Biochemist: The target is a Roadblock/LAMTOR2 domain-containing protein from Comamonadaceae.

Its sequence is: MNRTQALATHQALANRYADLLRRYTEGVDLVAAVIATVDGIEIASQGNKPGVRPAQLAAMASSLLAIAAAAGREVGHGACERLFIETRSGSLLLKPVGRTGELVLCMALSPRAVLAKAFWSADQIGRTLAEV

The starting minibinder is: SPDKVIDELAGGDPERAEKAKRIAREEVEKFREELGIEPEDPVRVRIEFSGGELSLPLVGPLESVLMVLIALAALAAAN

The predicted pose of the binder on its target:
């Protein structure tokens, strides 16, 4: 596969993932949502309120999930399925997605977001990406 | 205190503990800048692991919570 074909394939995936984010985050009070590789490379984003840096969010999300996975191995709790950080100014929901967990979903939520809806959205995205 | 927790996680090995603390301090500084959260603001971290069980609820200042998590990851990587 040459560089031009690889770039076109990457753009097609990015478009598909952006549509998926838009569809399943409808009605979620997002600050931003990102799908990235486990190496922290942004593939797609949605909702990006002013001041958001999706590429930085992608890098941070992959690092936090890697840390959570390592912590789980050290304490014998198995693989990390979800990491949730809750603050007064909002929440951050991180989830490995894809058939083998090769992707990272990050949903940054406003303090007014309905968390049950955000968790449902993350589950739906995870189920859909696991089928491809 | 995060230092005491890290000492216990290292199983009384001072070289492991000090290496883990050093790595954790460096990474926490990076996350402070990226997260945009005030260092004194309390955060709650919940991690769900295989089997659907909620475990490891960590509550406290962001820096302390991150110090412990990153140190645990560093100890795991050293094995």
């Amino acid at each position: 596969m040459n560089r031009t074909q690889a770039l076109a394939t990457h753009q097609a995936l990015a478009n598909r993932y952006a549509d998926l984010l838009r569809r399943y985050t409808e009605g979620v009070d997002l600050v931003a949502a990102v799908i990235a590789t486990v190496d922290g490379i942004e593939i797609a984003s949605q909702g990006n309120k002013p001041g958001v840096r999706p590429a930085q969010l992608a890098a941070m999300a992959s690092s936090l999930l890697a840390i959570a996975a390592a912590a789980g191995r050290e304490v014998g709790h198995g693989a990390c399925e979800r990491l949730f950080i809750e603050t007064r100014s909002g929440s951050l929901l991180l989830k490995p997605v894809g058939r083998t967990g090769e992707l990272v979903l990050c949903m940054a939520l406003s303090p007014r977001a309905v968390l049950a809806k955000a968790f449902w959205s993350a589950d739906q995205i995870g189920r859909t990406l696991a089928e491809v | 205190s995060p230092d005491k927790v890290i000492d216990e996680l290292a199983g009384g090995d001072p070289e492991r503990a000090e290496k883990a603390k050093r790595i954790a301090r460096e990474e926490v500084e990076k996350f402070r800048e990226e997260l945009g959260i005030e260092p004194e603001d309390p955060v709650r971290v919940r991690i769900e692991f295989s089997g659907g069980e909620l475990s490891l609820p960590l509550v406290g200042p962001l820096e302390s919570v991150l110090m412990v998590l990153i140190a645990l990851a560093a100890l795991a990587a050293a094995n």

Structural biologist: Every structure and outcome here is a computed prediction, not a laboratory measurement.

Biochemist: The first round puts L35E into the binder. What happens?

Structural biologist: Predicted affinity falls. Leu35, in the binder's second helix, rests against the target's Met60, and with glutamate there the binder has no reliable placement. A charge probably suits that greasy neighbor poorly. The starting design remains the parent sequence, the one each new swap is made on.

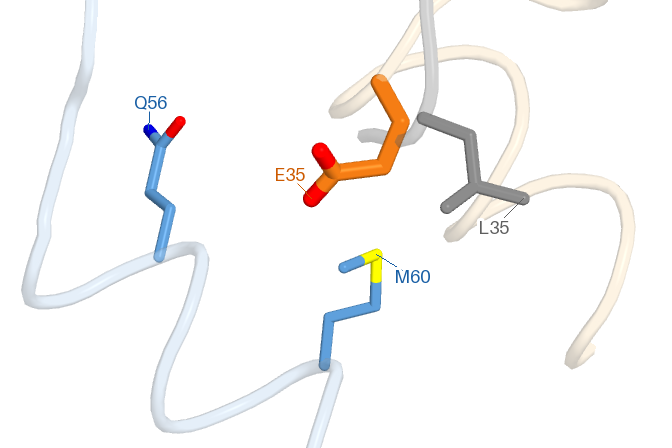
L35E overlaid on the earlier pose, with the old side chain gray, the new one orange, and target Gln56 and Met60 blue. Throughout, dashed lines are the polar contacts of just the one model drawn; the text counts only contacts that most of the models share.

Biochemist: What about E53K?

Structural biologist: It comes out ahead in the prediction and joins the parent sequence. The swap reverses a charge in a binder loop, but neither glutamate nor lysine keeps a steady hold on the target, so the contacts don't explain the gain.

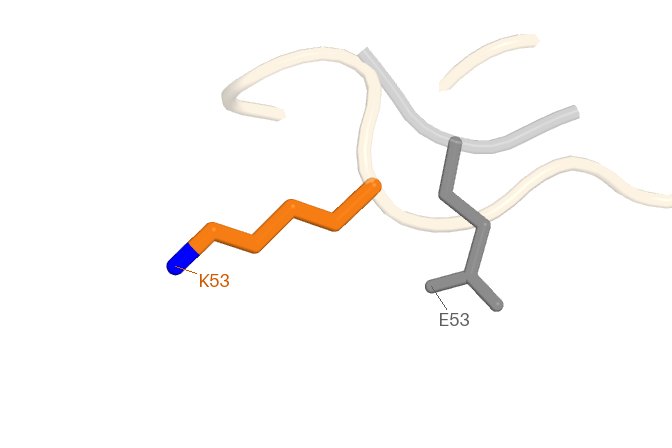
E53K, with no target residue near enough to be drawn.

Biochemist: How does L35Q fare?

Structural biologist: It is predicted to diminish binding and is dropped. Where leucine lies against the target's Met60, glutamine leaves no dependable bound arrangement. Since a neutral polar residue loses out as well as a charged one, I infer that this position needs hydrophobic character.

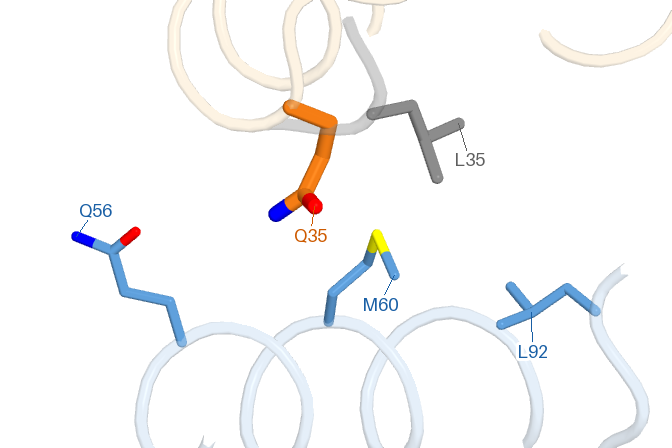
L35Q overlaid on the earlier pose, beside target Gln56, Met60 and Leu92.

Biochemist: And L66Y+L72V, both in the binder's third helix?

Structural biologist: The pair comes out behind in the prediction, so neither is kept. Binder Leu66 only grazes target Leu64, and tyrosine finds no lasting contact. Binder Leu72 covers target Ala71, Glu74 and Val75, while the shorter valine misses Val75. Elsewhere, binder Leu35 gains target Leu92 and binder Phe31 loses target Ile67. Lost reach may matter, but neither swap is tested alone.

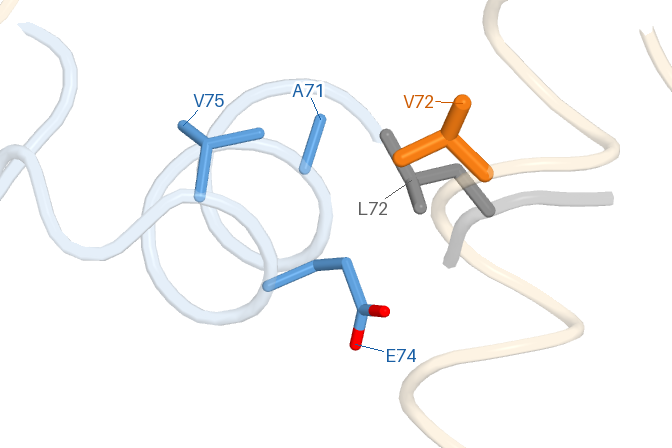
L72V with target Ala71, Glu74 and Val75.

Biochemist: What does P42A+L69F do?

Structural biologist: Predicted affinity falls, and the parent sequence stands. Pro42, in the binder's first strand, brushes target Glu86, Thr87 and Arg88, while Leu69, in its third helix, lightly meets target Ile67 and Ala71. The variant cannot be placed with confidence. Losing proline's rigidity or adding a bulky ring could each be responsible.

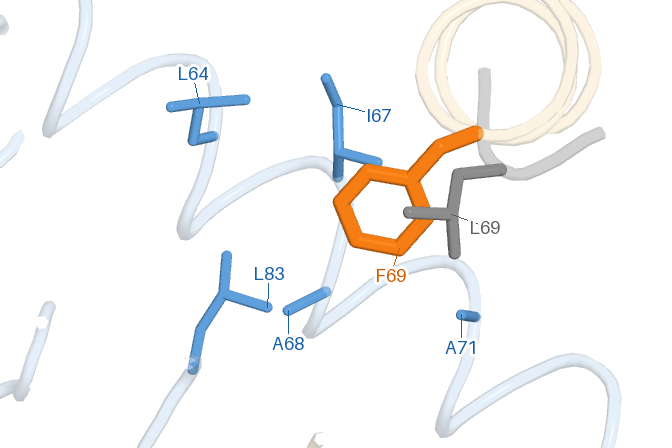
L69F with target Leu64, Ile67, Ala68, Ala71 and Leu83.

Biochemist: The next round is E48Y. Where does it land?

Structural biologist: Predicted affinity is about unchanged, so Glu48 stays. This residue in the binder's first strand pairs its backbone with target Glu81 and Arg82, and both leans on Arg82 and forms a salt bridge with it. Tyrosine keeps all but the salt bridge, while binder Glu34 gains contact with target Met60. The charge pairing looks dispensable.

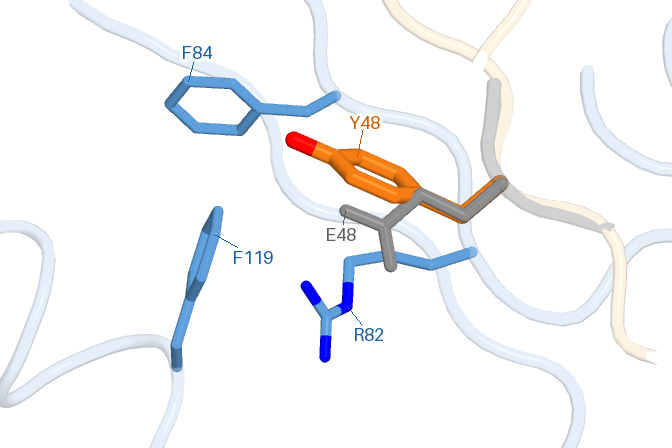
E48Y with target Arg82, Phe84 and Phe119.

Biochemist: And E48D at the same spot?

Structural biologist: It comes out level in the prediction and isn't adopted. Aspartate keeps the backbone hydrogen bonds and the salt bridge to target Arg82, but loses the packing against it. Glutamate, tyrosine and aspartate all preserve the backbone pairing, which suggests that this is the position's main job.

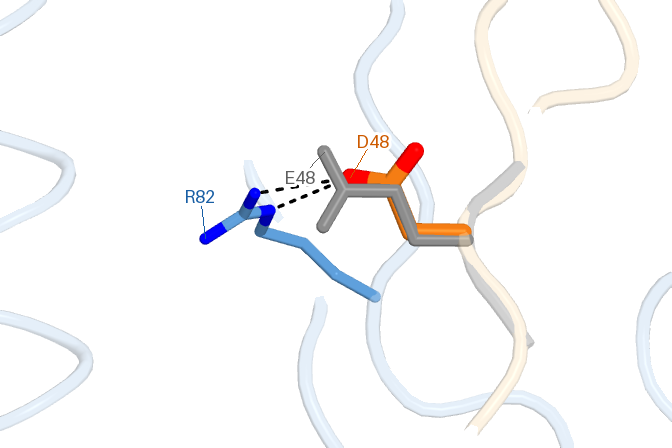
E48D with target Arg82.

Biochemist: What comes of R44K+I47V?

Structural biologist: Together they are predicted to boost binding, and both enter the parent sequence. In the binder's first strand, Lys44 keeps arginine's backbone bond to target Glu86. Val47 still meets target Ala68 and Cys80 but gives up isoleucine's contact with Leu83. Binder Ile37 picks up target Thr87, while binder Ser50 loses its hydrogen bonds to target Ala79. A smaller side chain may seat the strand more comfortably, though this round cannot assign the credit.

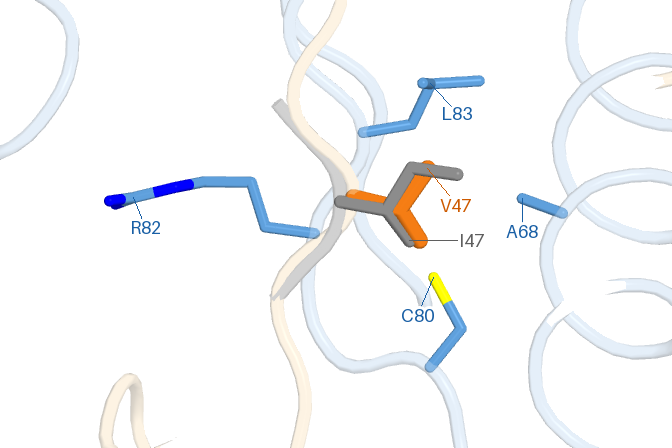
I47V with target Ala68, Cys80, Arg82 and Leu83.

Biochemist: How about F49P, further along that strand?

Structural biologist: Predicted affinity rises, and the proline is carried forward. Binder Phe49 spreads over target Gly72, His77, Ala79 and Cys80, whereas proline touches only His77. Binder Ser50 regains its backbone bond to target Ala79, and binder Gly51 loses one to target Glu81. Proline restricts the backbone, so it may hold the strand's end in a shape suited to pairing, outweighing the lost packing.

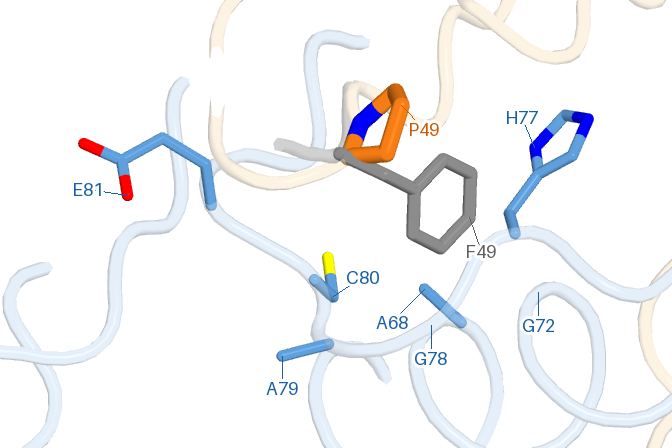
F49P with nearby target residues, including Gly72, His77, Ala79 and Cys80.

Biochemist: What is the result for F31M?

Structural biologist: Predicted affinity falls sharply, so phenylalanine stays. From the binder's second helix, Phe31 lies across target Met60, Ser63, Leu64 and Ile67. Methionine loses Met60 and keeps the rest. In this parent sequence, a flexible chain seems a poor substitute for the broad ring on a mostly hydrophobic patch.

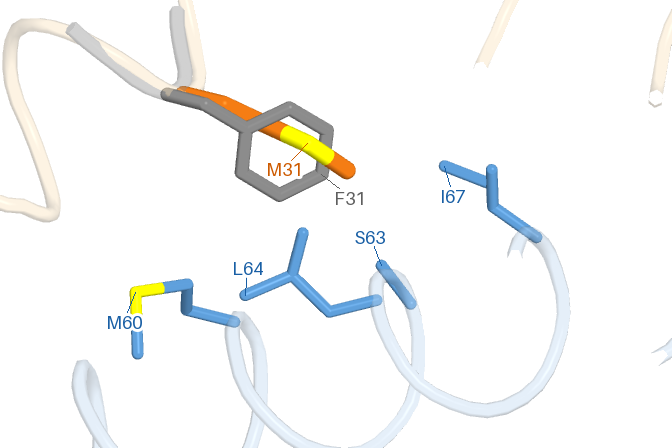
F31M with target Met60, Ser63, Leu64 and Ile67.

Biochemist: And P57I+I70L?

Structural biologist: That pair comes out ahead in the prediction and becomes part of the parent sequence. Position 57, in the binder's second strand, has no persistent target contact either way, and position 70, in its third helix, sits against target Ile67 as either residue.

The contact changes lie elsewhere. Binder Glu27 gains a hydrogen bond to target Ser63, and binder Lys30 settles against target Met60. Binder Phe31 trades target Ser63 and Ile67 for Ile85, and binder Ala73 loses target Ile67. The second helix may be reseating, but I can't attribute that to one swap.

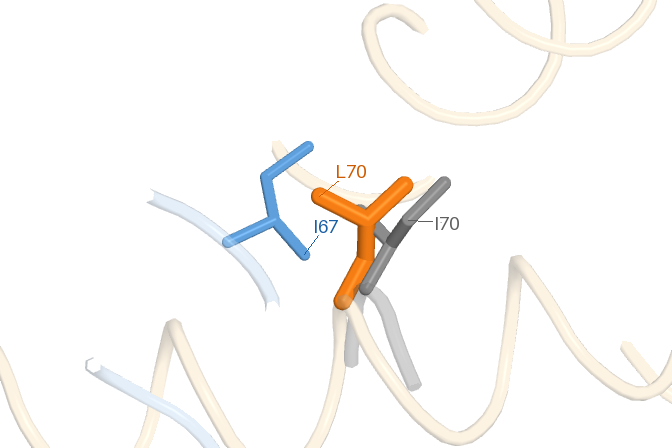
I70L with target Ile67.

Biochemist: What does F31M do on this parent sequence?

Structural biologist: Predicted affinity holds about steady, and the swap isn't kept. Binder Phe31 now touches target Met60, Leu64 and Ile85, of which methionine retains only Met60. However, binder Glu33 gains a salt bridge to target Arg53, and binder Glu34 rests against that arginine and bonds to its backbone. These contacts may compensate. The cost of a swap evidently can depend on the surrounding sequence.

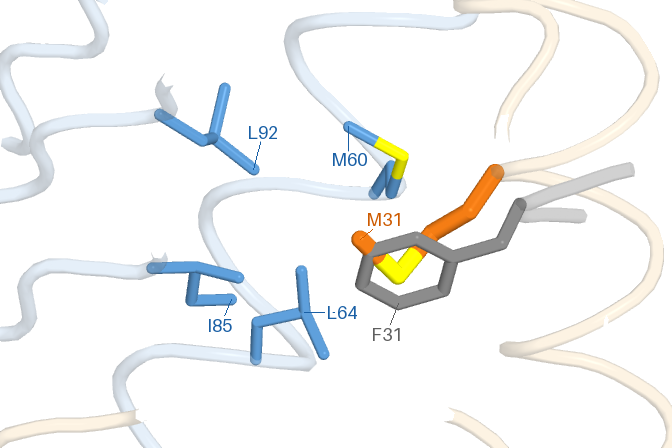
F31M with target Met60, Leu64, Ile85 and Leu92.

Biochemist: How does K44R turn out?

Structural biologist: It roughly ties in the prediction, so lysine remains. Arginine keeps the backbone bond to target Glu86 and adds a salt bridge with it, to no clear benefit. Because this undoes half of R44K+I47V, it hints that valine drove that gain, although other positions have changed since.

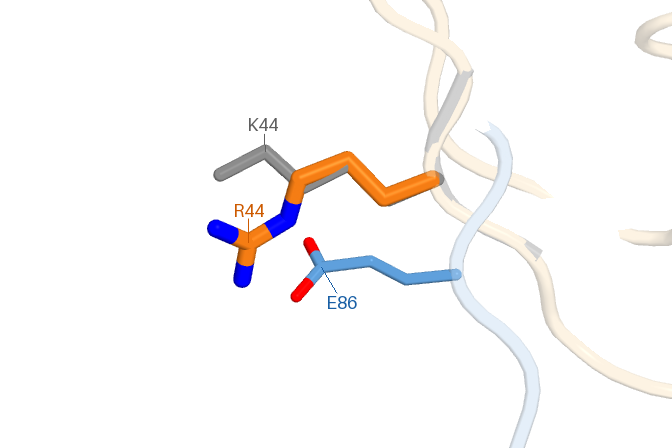
K44R with target Glu86.

Biochemist: And K44L?

Structural biologist: Predicted binding hardly moves, and the parent sequence is retained. Leucine makes the same backbone bond to target Glu86. Binder Ser50 adds a hydrogen bond to target Glu81, and binder Ala73 touches target Ile67 again. As at position 48, the backbone seems to matter more than the side chain's charge.

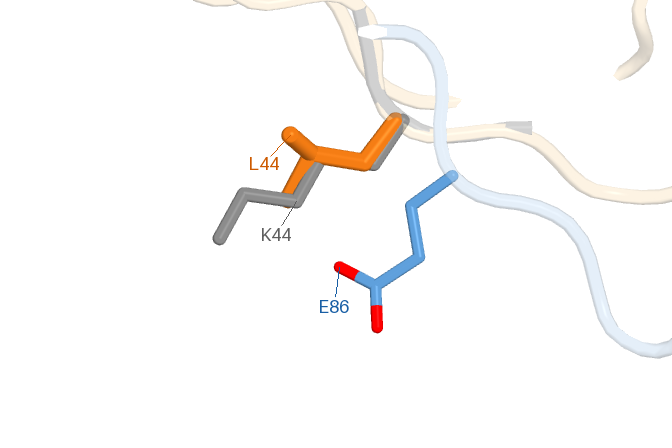
K44L with target Glu86.

Biochemist: What happens with V47S+A73L?

Structural biologist: It comes out far behind in the prediction and is discarded. In the parent sequence, binder Val47 sits on target Ala68, and binder Ala73 just skims target Ile67, Ala70 and Ala71. No convincing complex emerges for the variant. Serine may put a hydroxyl in a nonpolar spot, or leucine may crowd the target's helix, but this round can't separate the two.

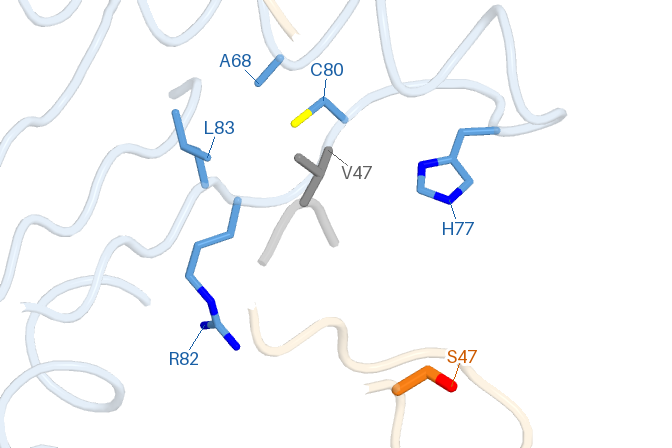
V47S overlaid on the earlier pose, near target Ala68, His77, Cys80, Arg82 and Leu83.

Biochemist: What about V47Y?

Structural biologist: It is predicted to diminish binding greatly, so valine stays. Beyond valine's contact with target Ala68, tyrosine reaches target Gly72, His77, Cys80 and Leu83 and hydrogen-bonds to the backbone of Gly78 and Cys80. Binder Arg16 also gains a salt bridge to target Glu74.

Yet binder Glu27 loses target Ser63, binder Lys30 and Phe31 both lose target Met60, and Phe31 returns to target Ser63 and Ile67. I infer that the large ring gains its local contacts by shifting the binder out of a better overall fit.

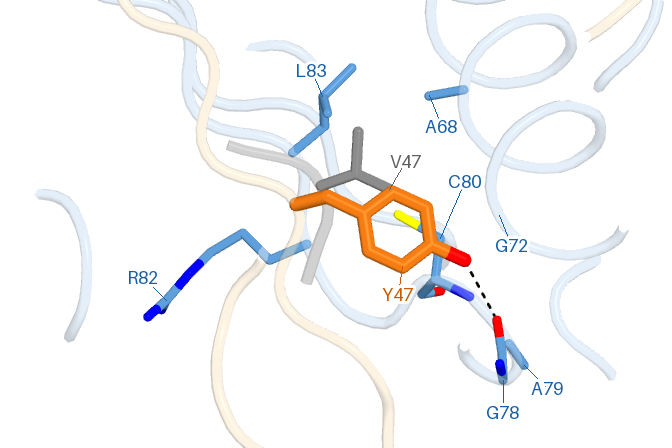
V47Y with surrounding target residues, including Ala68, Gly72, Gly78, Cys80 and Leu83.

Biochemist: Which design is best overall?

Structural biologist: The one carrying R44K+I47V+F49P+E53K+P57I+I70L. It comes out far ahead of the start in the prediction, with a confidently modelled interface.

Its sequence is: SPDKVIDELAGGDPERAEKAKRIAREEVEKFREELGIEPEDPVKVRVEPSGGKLSLILVGPLESVLMVLLALAALAAAN

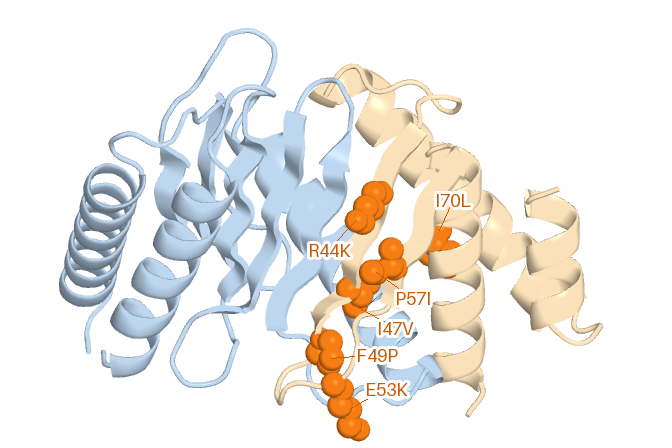
The final complex, with the target pale blue, the binder pale orange, and side chains that differ from the start as orange spheres.

Biochemist: So what does this target want from a binder?

Structural biologist: The predictions favor a strand that pairs with the target's own, using the backbone of binder residues 44, 46, 48 and 50 against target Glu86, Phe84, Arg82, Glu81 and Ala79. Positions 44 and 48 tolerate varied side chains, and salt bridges there bring no clear advantage. Binder position 47 appears to suit a compact hydrophobic residue against target Ala68, and proline is preferred to phenylalanine at 49.

They also favor hydrophobic cover from the binder's helices: Leu35 on target Met60 and Leu92, Leu70 on target Ile67, and Leu72 reaching target Val75. At binder position 31, facing target Met60, Leu64 and Ile85, phenylalanine is safer than methionine. Lysine is preferred to glutamate at binder position 53, and in the final model it bonds to the backbone of target Gly76.

The predictions argue against polar residues at 35 and a bulky ring at 47. Serine at 47, a shorter chain at 72 and larger ones at 69 or 73 are also suspect, though each appears only alongside another swap.